A cysteine tucked into a helix, with a methionine as its neighbour, was the most distinctive residue of this site on sulfide dehydrogenase from Candidatus Pelagibacterales. Around it lay further helical residues and loops rich in glycine and nonpolar side chains.

The target, possibly a single domain of the protein: MKKNNFFYSLIVISILSFIPVKADQKFDLGKDLFLNKGNCAMCHMLADAQSSGMIGPNLNELRPDKMIIENVVKNGIGVMPAFEGMLSSEEIEAVAHYVSIAANN

The starting antibody Fv: VH: QVQLVQSGAEVKKPGSSVKVSCKASGGNFNTHVFHWVRQAPGQGLEYLGYIMPIFNIANYNEKFKGRVTITADKSTSTAYMELSSLRSEDTAVYYCARGRDNDNIYALDYWGQGTMVTVSS VL: DVVMTQSPLSLPVTLGQPASISCRSSQSLLDLFGQTKLYWFQQRPGQSPRRLIYKASNRDSGVPDRFSGSGSGTDFTLKISRVEAEDVGVYYCMQGYKVPFTFGQGTKLEIK

In silico complex, binder last:
Amino acid sequence: MKKNNFFYSLIVISILSFIPVKADQKFDLGKDLFLNKGNCAMCHMLADAQSSGMIGPNLNELRPDKMIIENVVKNGIGVMPAFEGMLSSEEIEAVAHYVSIAANN
Amino acid sequence: QVQLVQSGAEVKKPGSSVKVSCKASGGNFNTHVFHWVRQAPGQGLEYLGYIMPIFNIANYNEKFKGRVTITADKSTSTAYMELSSLRSEDTAVYYCARGRDNDNIYALDYWGQGTMVTVSS
Amino acid sequence: DVVMTQSPLSLPVTLGQPASISCRSSQSLLDLFGQTKLYWFQQRPGQSPRRLIYKASNRDSGVPDRFSGSGSGTDFTLKISRVEAEDVGVYYCMQGYKVPFTFGQGTKLEIK
């Protein structure tokens, strides 16, 4: 008489396997930081963010790697300021994650 | 064509302030960075800092210990540099220069004519 | 600060002869994107500086092709293949890698 519970458990597992994978939360955090706290859109063009900044390089053309983005955001370069102390290490990683994916789309 | 026209020469006493203007024409003021550089008589070039007018973001050479303030007025396409607590060693020609880095080609591509600031007692 | 060292500081040259100016930085000017943040300027007597070379080797529009820039990392050279009278002035290298941007001491080119 308990065989129905096992069958319903298999059905529940099968239903869960059709549920879409959750969106990339680090990507969403990185996009929000790009647009808001980091203000990256003010200087950089990036199509996914619909940003049109022209002071810094166009990120869709530059197509930077994540580790390079992390270093530059942390330390700055040229007229780009260092964001260490303004953004946490976790926030810098999230922005770099977002930009590395979005710049290559 | 791009032009950077600076305000006229100034004679100042030690301890006072000077504010030099740099009016830009012939380009998009908001898409560029404006730099300030000085040159003491018979000496080399020394960087003071920059401003991004569209965002009102400025960054300074820390050597000047907060004596320099760089601002911009987007409505007049004019950048300003103010140097306070003037000393005799601040006697120099002050230049503004334009640049941006969005295509990795341009930094300090156009210069103003310079503004002589003389600090004497 | 990044230190920029030029040599020579005084460069007397015979008209029509080549000239070479060295610039050395205290650290690499090659950024992580493969761009070299090194610039050359000419200042003629009584004039504002004029950019000649951007990003180590690229000539600005209107700069004669007798001017060329080369170098990598920390060692850079400005060459003038055949010096003309109008080339008299002071030449500066500048790093644009990090603020404060810094200049070499200048090289005064004179006709002897």

Every structure and binding effect described here was predicted by computation rather than measured. Numbering ran sequentially along each chain; antibody residues are marked VH or VL, and unmarked residues belong to the target. Each mutant was compared with the template, the best design up to that point.

VL p.Leu32Pro, in CDR-L1, gave a better predicted binder and became the template. The starting design could not be placed reliably on the target, so there were no old contacts to compare, but the proline rested against helical Val72. Proline restricts the backbone and may have steadied the loop.

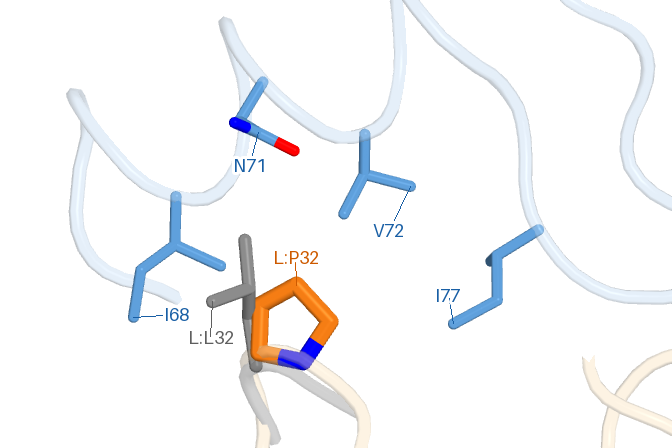
VL p.Leu32Pro is shown with the old side chain gray, the new one orange, and target residues Ile68, Asn71, Val72 and Ile77 blue. Only one of the repeated predictions is pictured each time, with dashes for its possible hydrogen bonds; the text goes by what most predictions agree on, which may be fewer bonds.

VH p.Asn102Leu, in CDR-H3, made a poorer predicted binder. The asparagine had lain against Gly56 and shared a backbone hydrogen bond with Ile55, whereas leucine met only Pro57. A side-chain change can thus cost a backbone bond, presumably by shifting the loop.

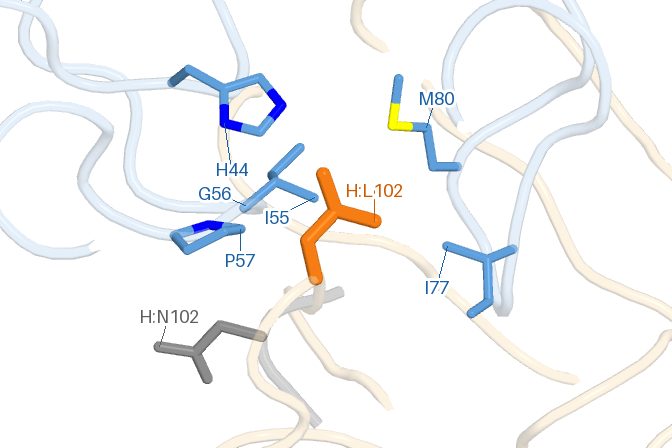
VH p.Asn102Leu is shown with target residues including Ile55, Gly56 and Pro57.

VH p.Asn102Asp was also a poorer predicted binder. Aspartate only grazed Ile55, losing both the hydrogen bond and the Gly56 contact. Since it is nearly the same shape as asparagine, this position seemed to prefer a neutral amide to either a charge or a hydrocarbon.

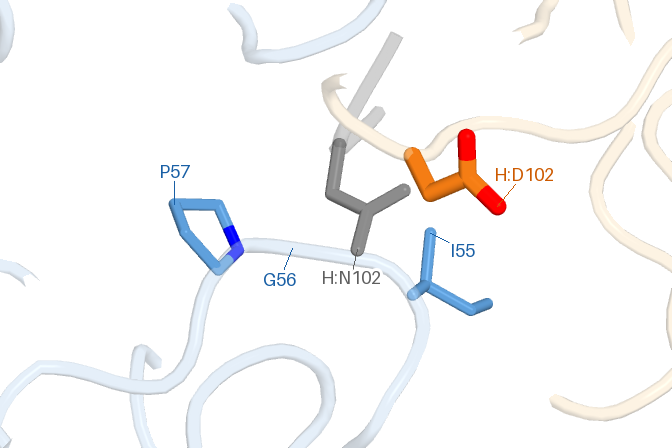
VH p.Asn102Asp appears beside Ile55, Gly56 and Pro57.

With VL p.Asp31Leu, in CDR-L1, the Fv became a poorer predicted binder. Both side chains leaned on Ile77, and VH Phe55 even gained a contact with Asn39. The contacts did not explain the decline.

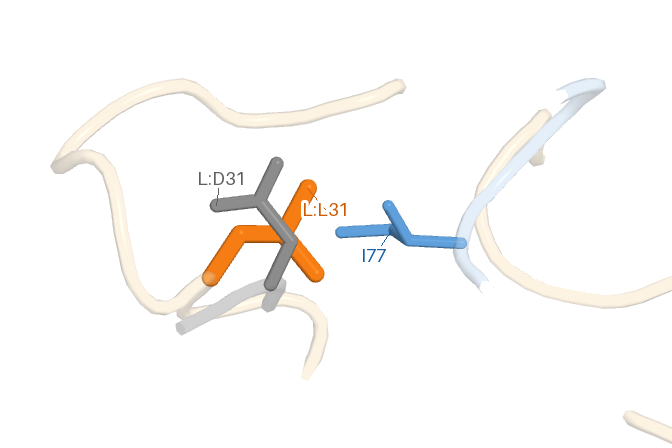
VL p.Asp31Leu is drawn with Ile77.

VL p.Pro32Val yielded a poorer predicted binder, so proline stayed. Valine touched Ile68 where proline had touched Val72. As leucine and valine both trailed proline, the ring's shape or stiffness probably mattered more than nonpolar character alone.

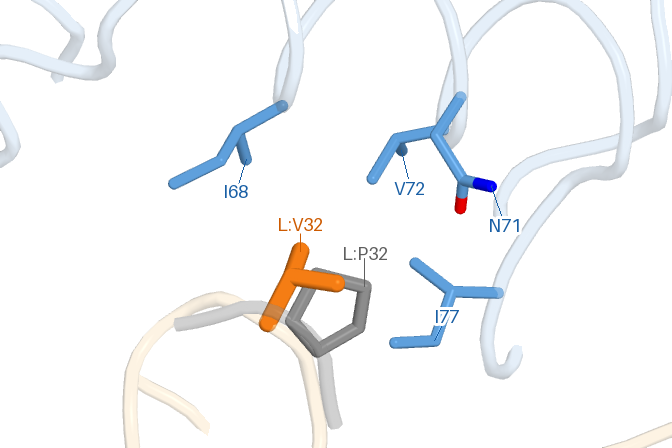
VL p.Pro32Val is shown near Ile68, Asn71, Val72 and Ile77.

The CDR-H1 mutant VH p.His32Asp was a poorer predicted binder. Histidine had brushed Ile55, and aspartate made no lasting contact. So faint a touch offered little explanation, although the added negative charge may have disturbed the surrounding loops.

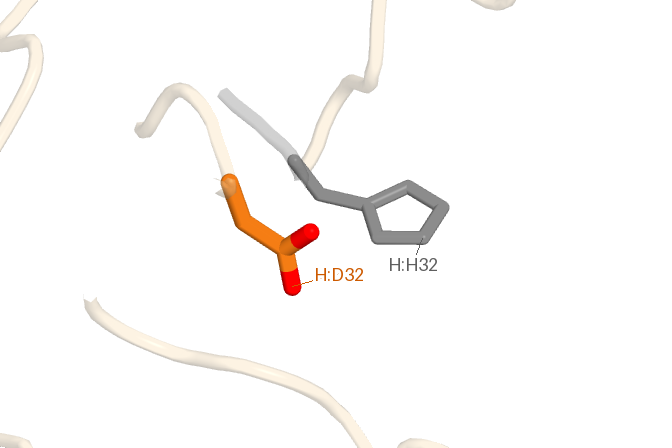
VH p.His32Asp is shown with no target residue close enough to draw.

VH p.Phe55Pro, in CDR-H2, produced a better predicted binder and was carried forward. Proline sat against Met42 and Cys43, just as phenylalanine had. The unchanged partners left the cause open, but a compact ring on a stiffer loop may have suited this helical surface.

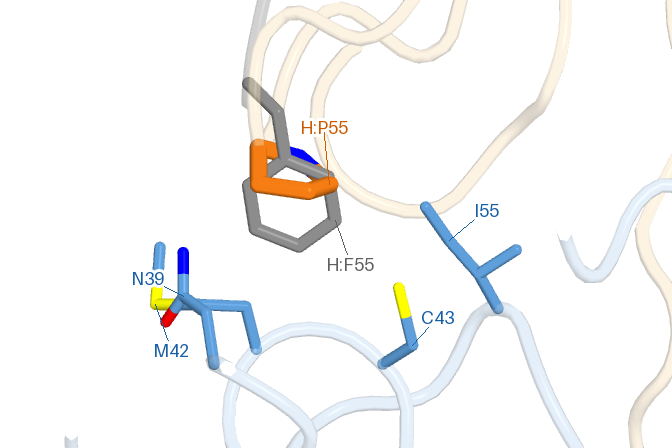
VH p.Phe55Pro appears with Asn39, Met42, Cys43 and Ile55.

VH p.Val33Tyr, in CDR-H1, made a far poorer predicted binder. Tyrosine kept the valine's contact with Val79 and also reached Ile55, while VH Arg100 lost its own contact with Ile55. The large ring plausibly crowded CDR-H3, gaining a contact at a neighbour's expense.

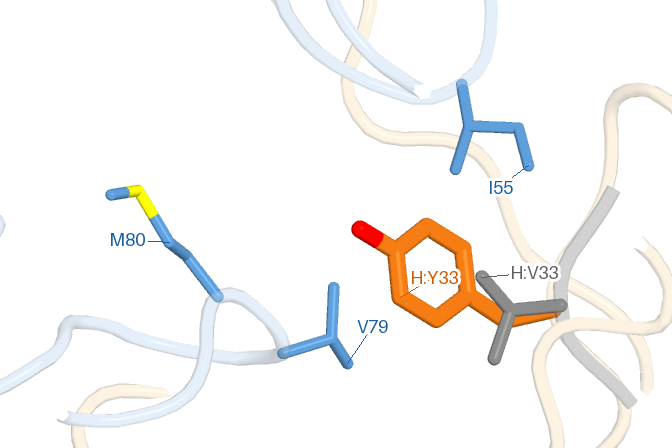
VH p.Val33Tyr is drawn alongside Ile55, Val79 and Met80.

VL p.Tyr97Leu, in CDR-L3, left predicted binding about the same and was not kept. The backbone hydrogen bond with Gly78 survived, but packing against Ile77 disappeared. Elsewhere, VH Asn102 lost its hydrogen bond and packing with Met54, and VL Pro32 lost a contact with Ile68, all present in this template. These losses were apparently tolerable.

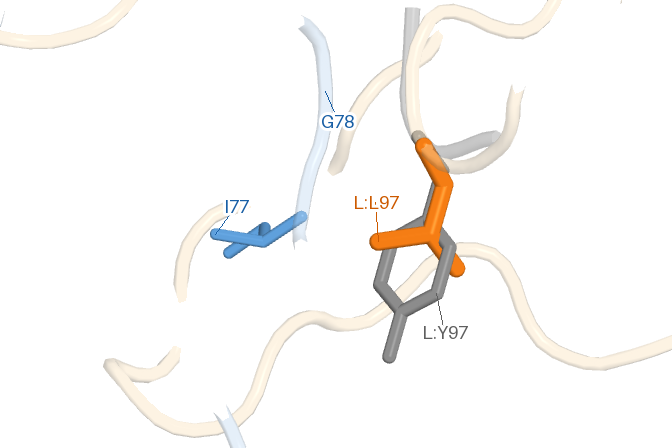
VL p.Tyr97Leu is shown beside Ile77 and Gly78.

VH p.Asp109Ala, in CDR-H3, gave a comparable predicted binder, and the template stood. Neither residue engaged the target consistently. Ile55 lost its packing with VH Arg100 and its backbone bond with VH Asp101, so the contacts did not account for the level outcome.

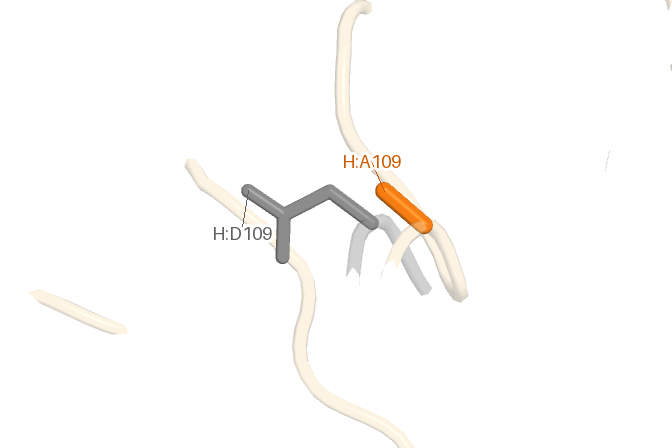
VH p.Asp109Ala appears without target residues, none being near enough to draw.

Together, VH p.Thr31Asn in CDR-H1 and VH p.Ala107Pro in CDR-H3 made a better predicted binder, and both entered the template. Asparagine lay against Met54 as threonine had, while VH position 107 had no stable target contact before or after. A closer fit at Met54 or a firmer CDR-H3 could have helped, but neither mutation was tested alone.

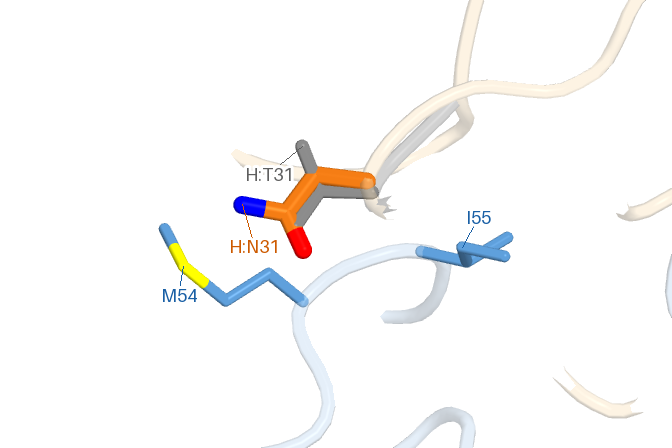
VH p.Thr31Asn is drawn with Met54 and Ile55.

Pairing VH p.Arg100Gln in CDR-H3 with VL p.Phe101Arg in CDR-L3 produced a far poorer predicted binder. The VH glutamine retained the contacts with Met54 and Ile55, but the VL arginine only skimmed Gly78 and Val79, where phenylalanine had packed. VH Met52 also parted from Val79, and VH Asn102 stopped packing against Met54. This mutant alone could not apportion the damage.

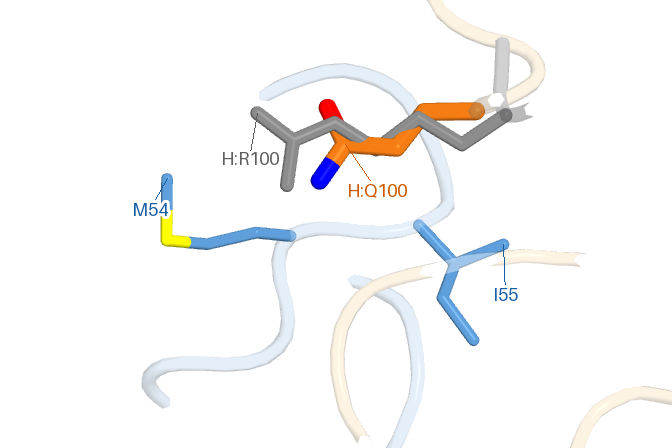
VH p.Arg100Gln is shown next to Met54 and Ile55.

VL p.Tyr97Trp was about as good a predicted binder as the template, which kept its tyrosine. Like leucine, tryptophan gave up Ile77 and preserved the backbone bond with Gly78. This position therefore seemed to work mainly through its backbone.

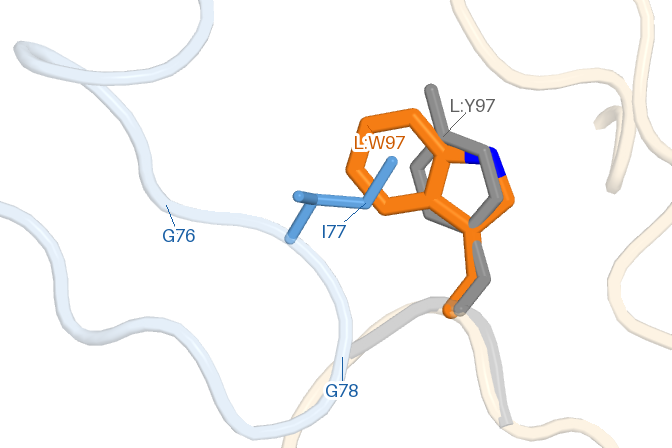
VL p.Tyr97Trp appears with Gly76, Ile77 and Gly78.

On its own, VL p.Phe101Arg gave a poorer predicted binder. Arginine touched Gly78 and hydrogen-bonded to its backbone, but Val79 lost contact with both this position and VH Met52. The new polar bond apparently could not repay the lost nonpolar packing. The decline was smaller than in the double mutant, suggesting that VH p.Arg100Gln had added harm there.

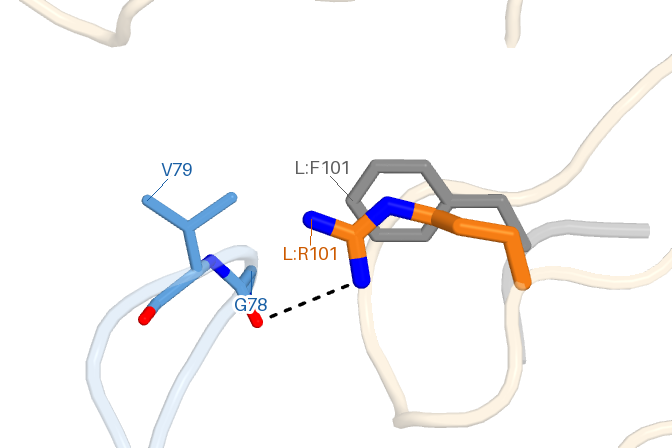
VL p.Phe101Arg is drawn beside Gly78 and Val79.

VH p.Asp101Val, in CDR-H3, resulted in a far poorer predicted binder. Aspartate had formed a backbone hydrogen bond with Ile55, while valine held no persistent contact. VH Arg100 came away from Met54 and Ile55, and VH Asn102 lost its bond to the Met54 backbone. Valine branches close to the main chain and may have distorted this whole stretch.

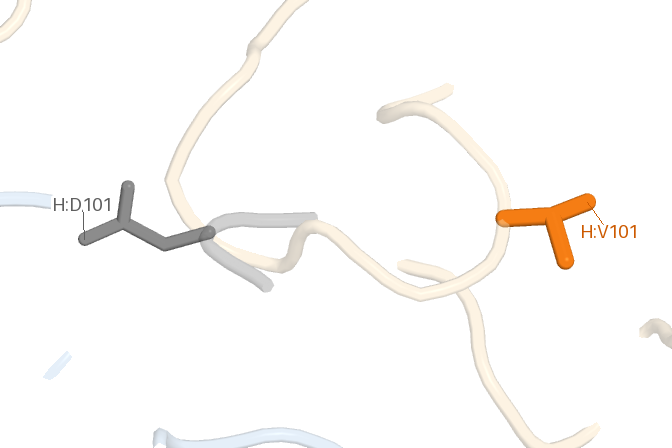
VH p.Asp101Val is shown with the old binder laid onto the new pose and no target residue close enough to draw.

VH p.Asp101Ala was a poorer predicted binder too, though less severely so. Alanine packed against Ile55 without the backbone bond; VH Arg100 again lost Met54 and Ile55, and VH Met52 lost Val79. Branching could not be the whole story, and the aspartate side chain probably helped to shape the loop.

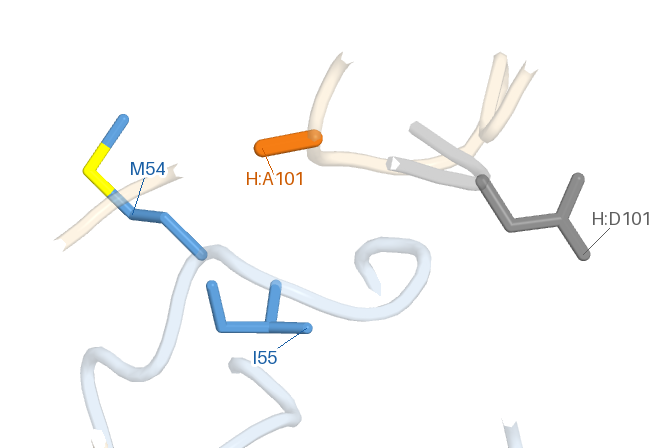
VH p.Asp101Ala appears with Met54 and Ile55, the old binder overlaid on the new pose.

VH p.Asn31Leu made little difference to predicted binding and was not adopted. Leucine met Met54 as asparagine had, while VH Asn102 gained a contact with Pro57 and VH Met52 lost one with Ile55. The position seemed to accept polar and nonpolar side chains alike.

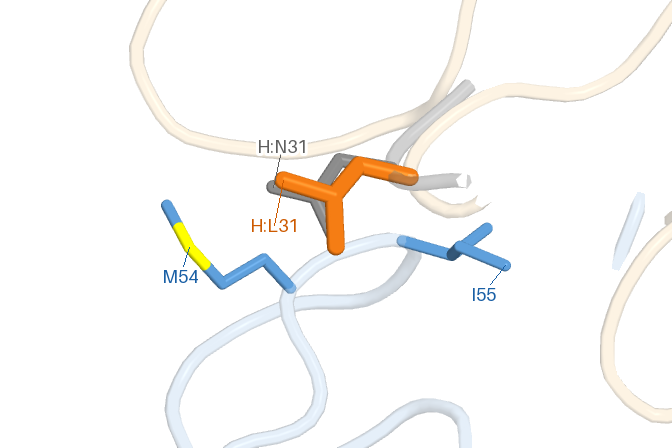
VH p.Asn31Leu is shown near Met54 and Ile55.

The best design of the series carried VL p.Leu32Pro with VH p.Phe55Pro, VH p.Thr31Asn and VH p.Ala107Pro. It was a far better predicted binder than the start, and its interface was modelled with moderate confidence.

Its sequence: VH: QVQLVQSGAEVKKPGSSVKVSCKASGGNFNNHVFHWVRQAPGQGLEYLGYIMPIPNIANYNEKFKGRVTITADKSTSTAYMELSSLRSEDTAVYYCARGRDNDNIYPLDYWGQGTMVTVSS VL: DVVMTQSPLSLPVTLGQPASISCRSSQSLLDPFGQTKLYWFQQRPGQSPRRLIYKASNRDSGVPDRFSGSGSGTDFTLKISRVEAEDVGVYYCMQGYKVPFTFGQGTKLEIK

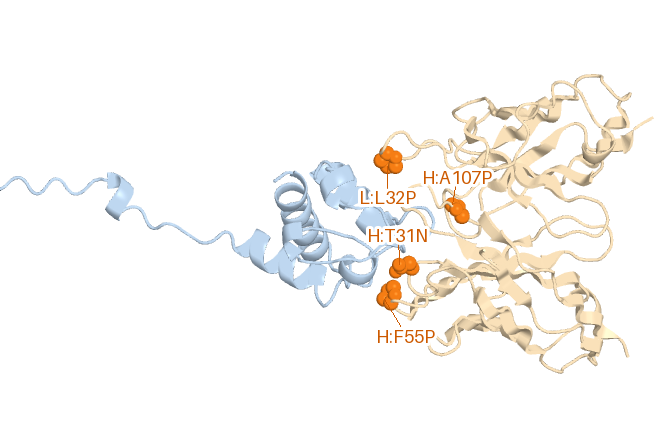
The whole complex is shown with the target pale blue, the binder pale orange, and side chains that differ from the start as orange spheres.

The predictions favored a binder that engaged the target's loops through both backbone bonds and nonpolar packing. Along Met54 to Gly56, that meant VH Arg100 for packing, with VH Asp101 and the neutral amide of VH Asn102 in place for backbone bonds to Ile55. Along Ile77 to Val79, it meant an aromatic VL Phe101, a small VH Val33 and the backbone of VL Tyr97. VH Tyr50 and VH Met52 also covered Val79, the tyrosine hydrogen-bonding to its backbone, while VL Asp31 and VL Lys37 met Ile77.

On the helices, VH Ile54 lay against Met42, VH Pro55 against Met42 and Cys43, and VL Phe33, which was never varied, against Leu62, Ile68, Val72 and the nearby loop residue Pro64. The predictions preferred proline at VH position 55 and VL position 32, although the latter was not among the final contacts, and allowed some freedom at VH positions 31 and 109 and VL position 97. They disfavored bulk at VH position 33, aspartate at VH positions 32 and 102, arginine at VL position 101, and nonpolar replacements for VL Asp31, VH Asp101 or VH Asn102.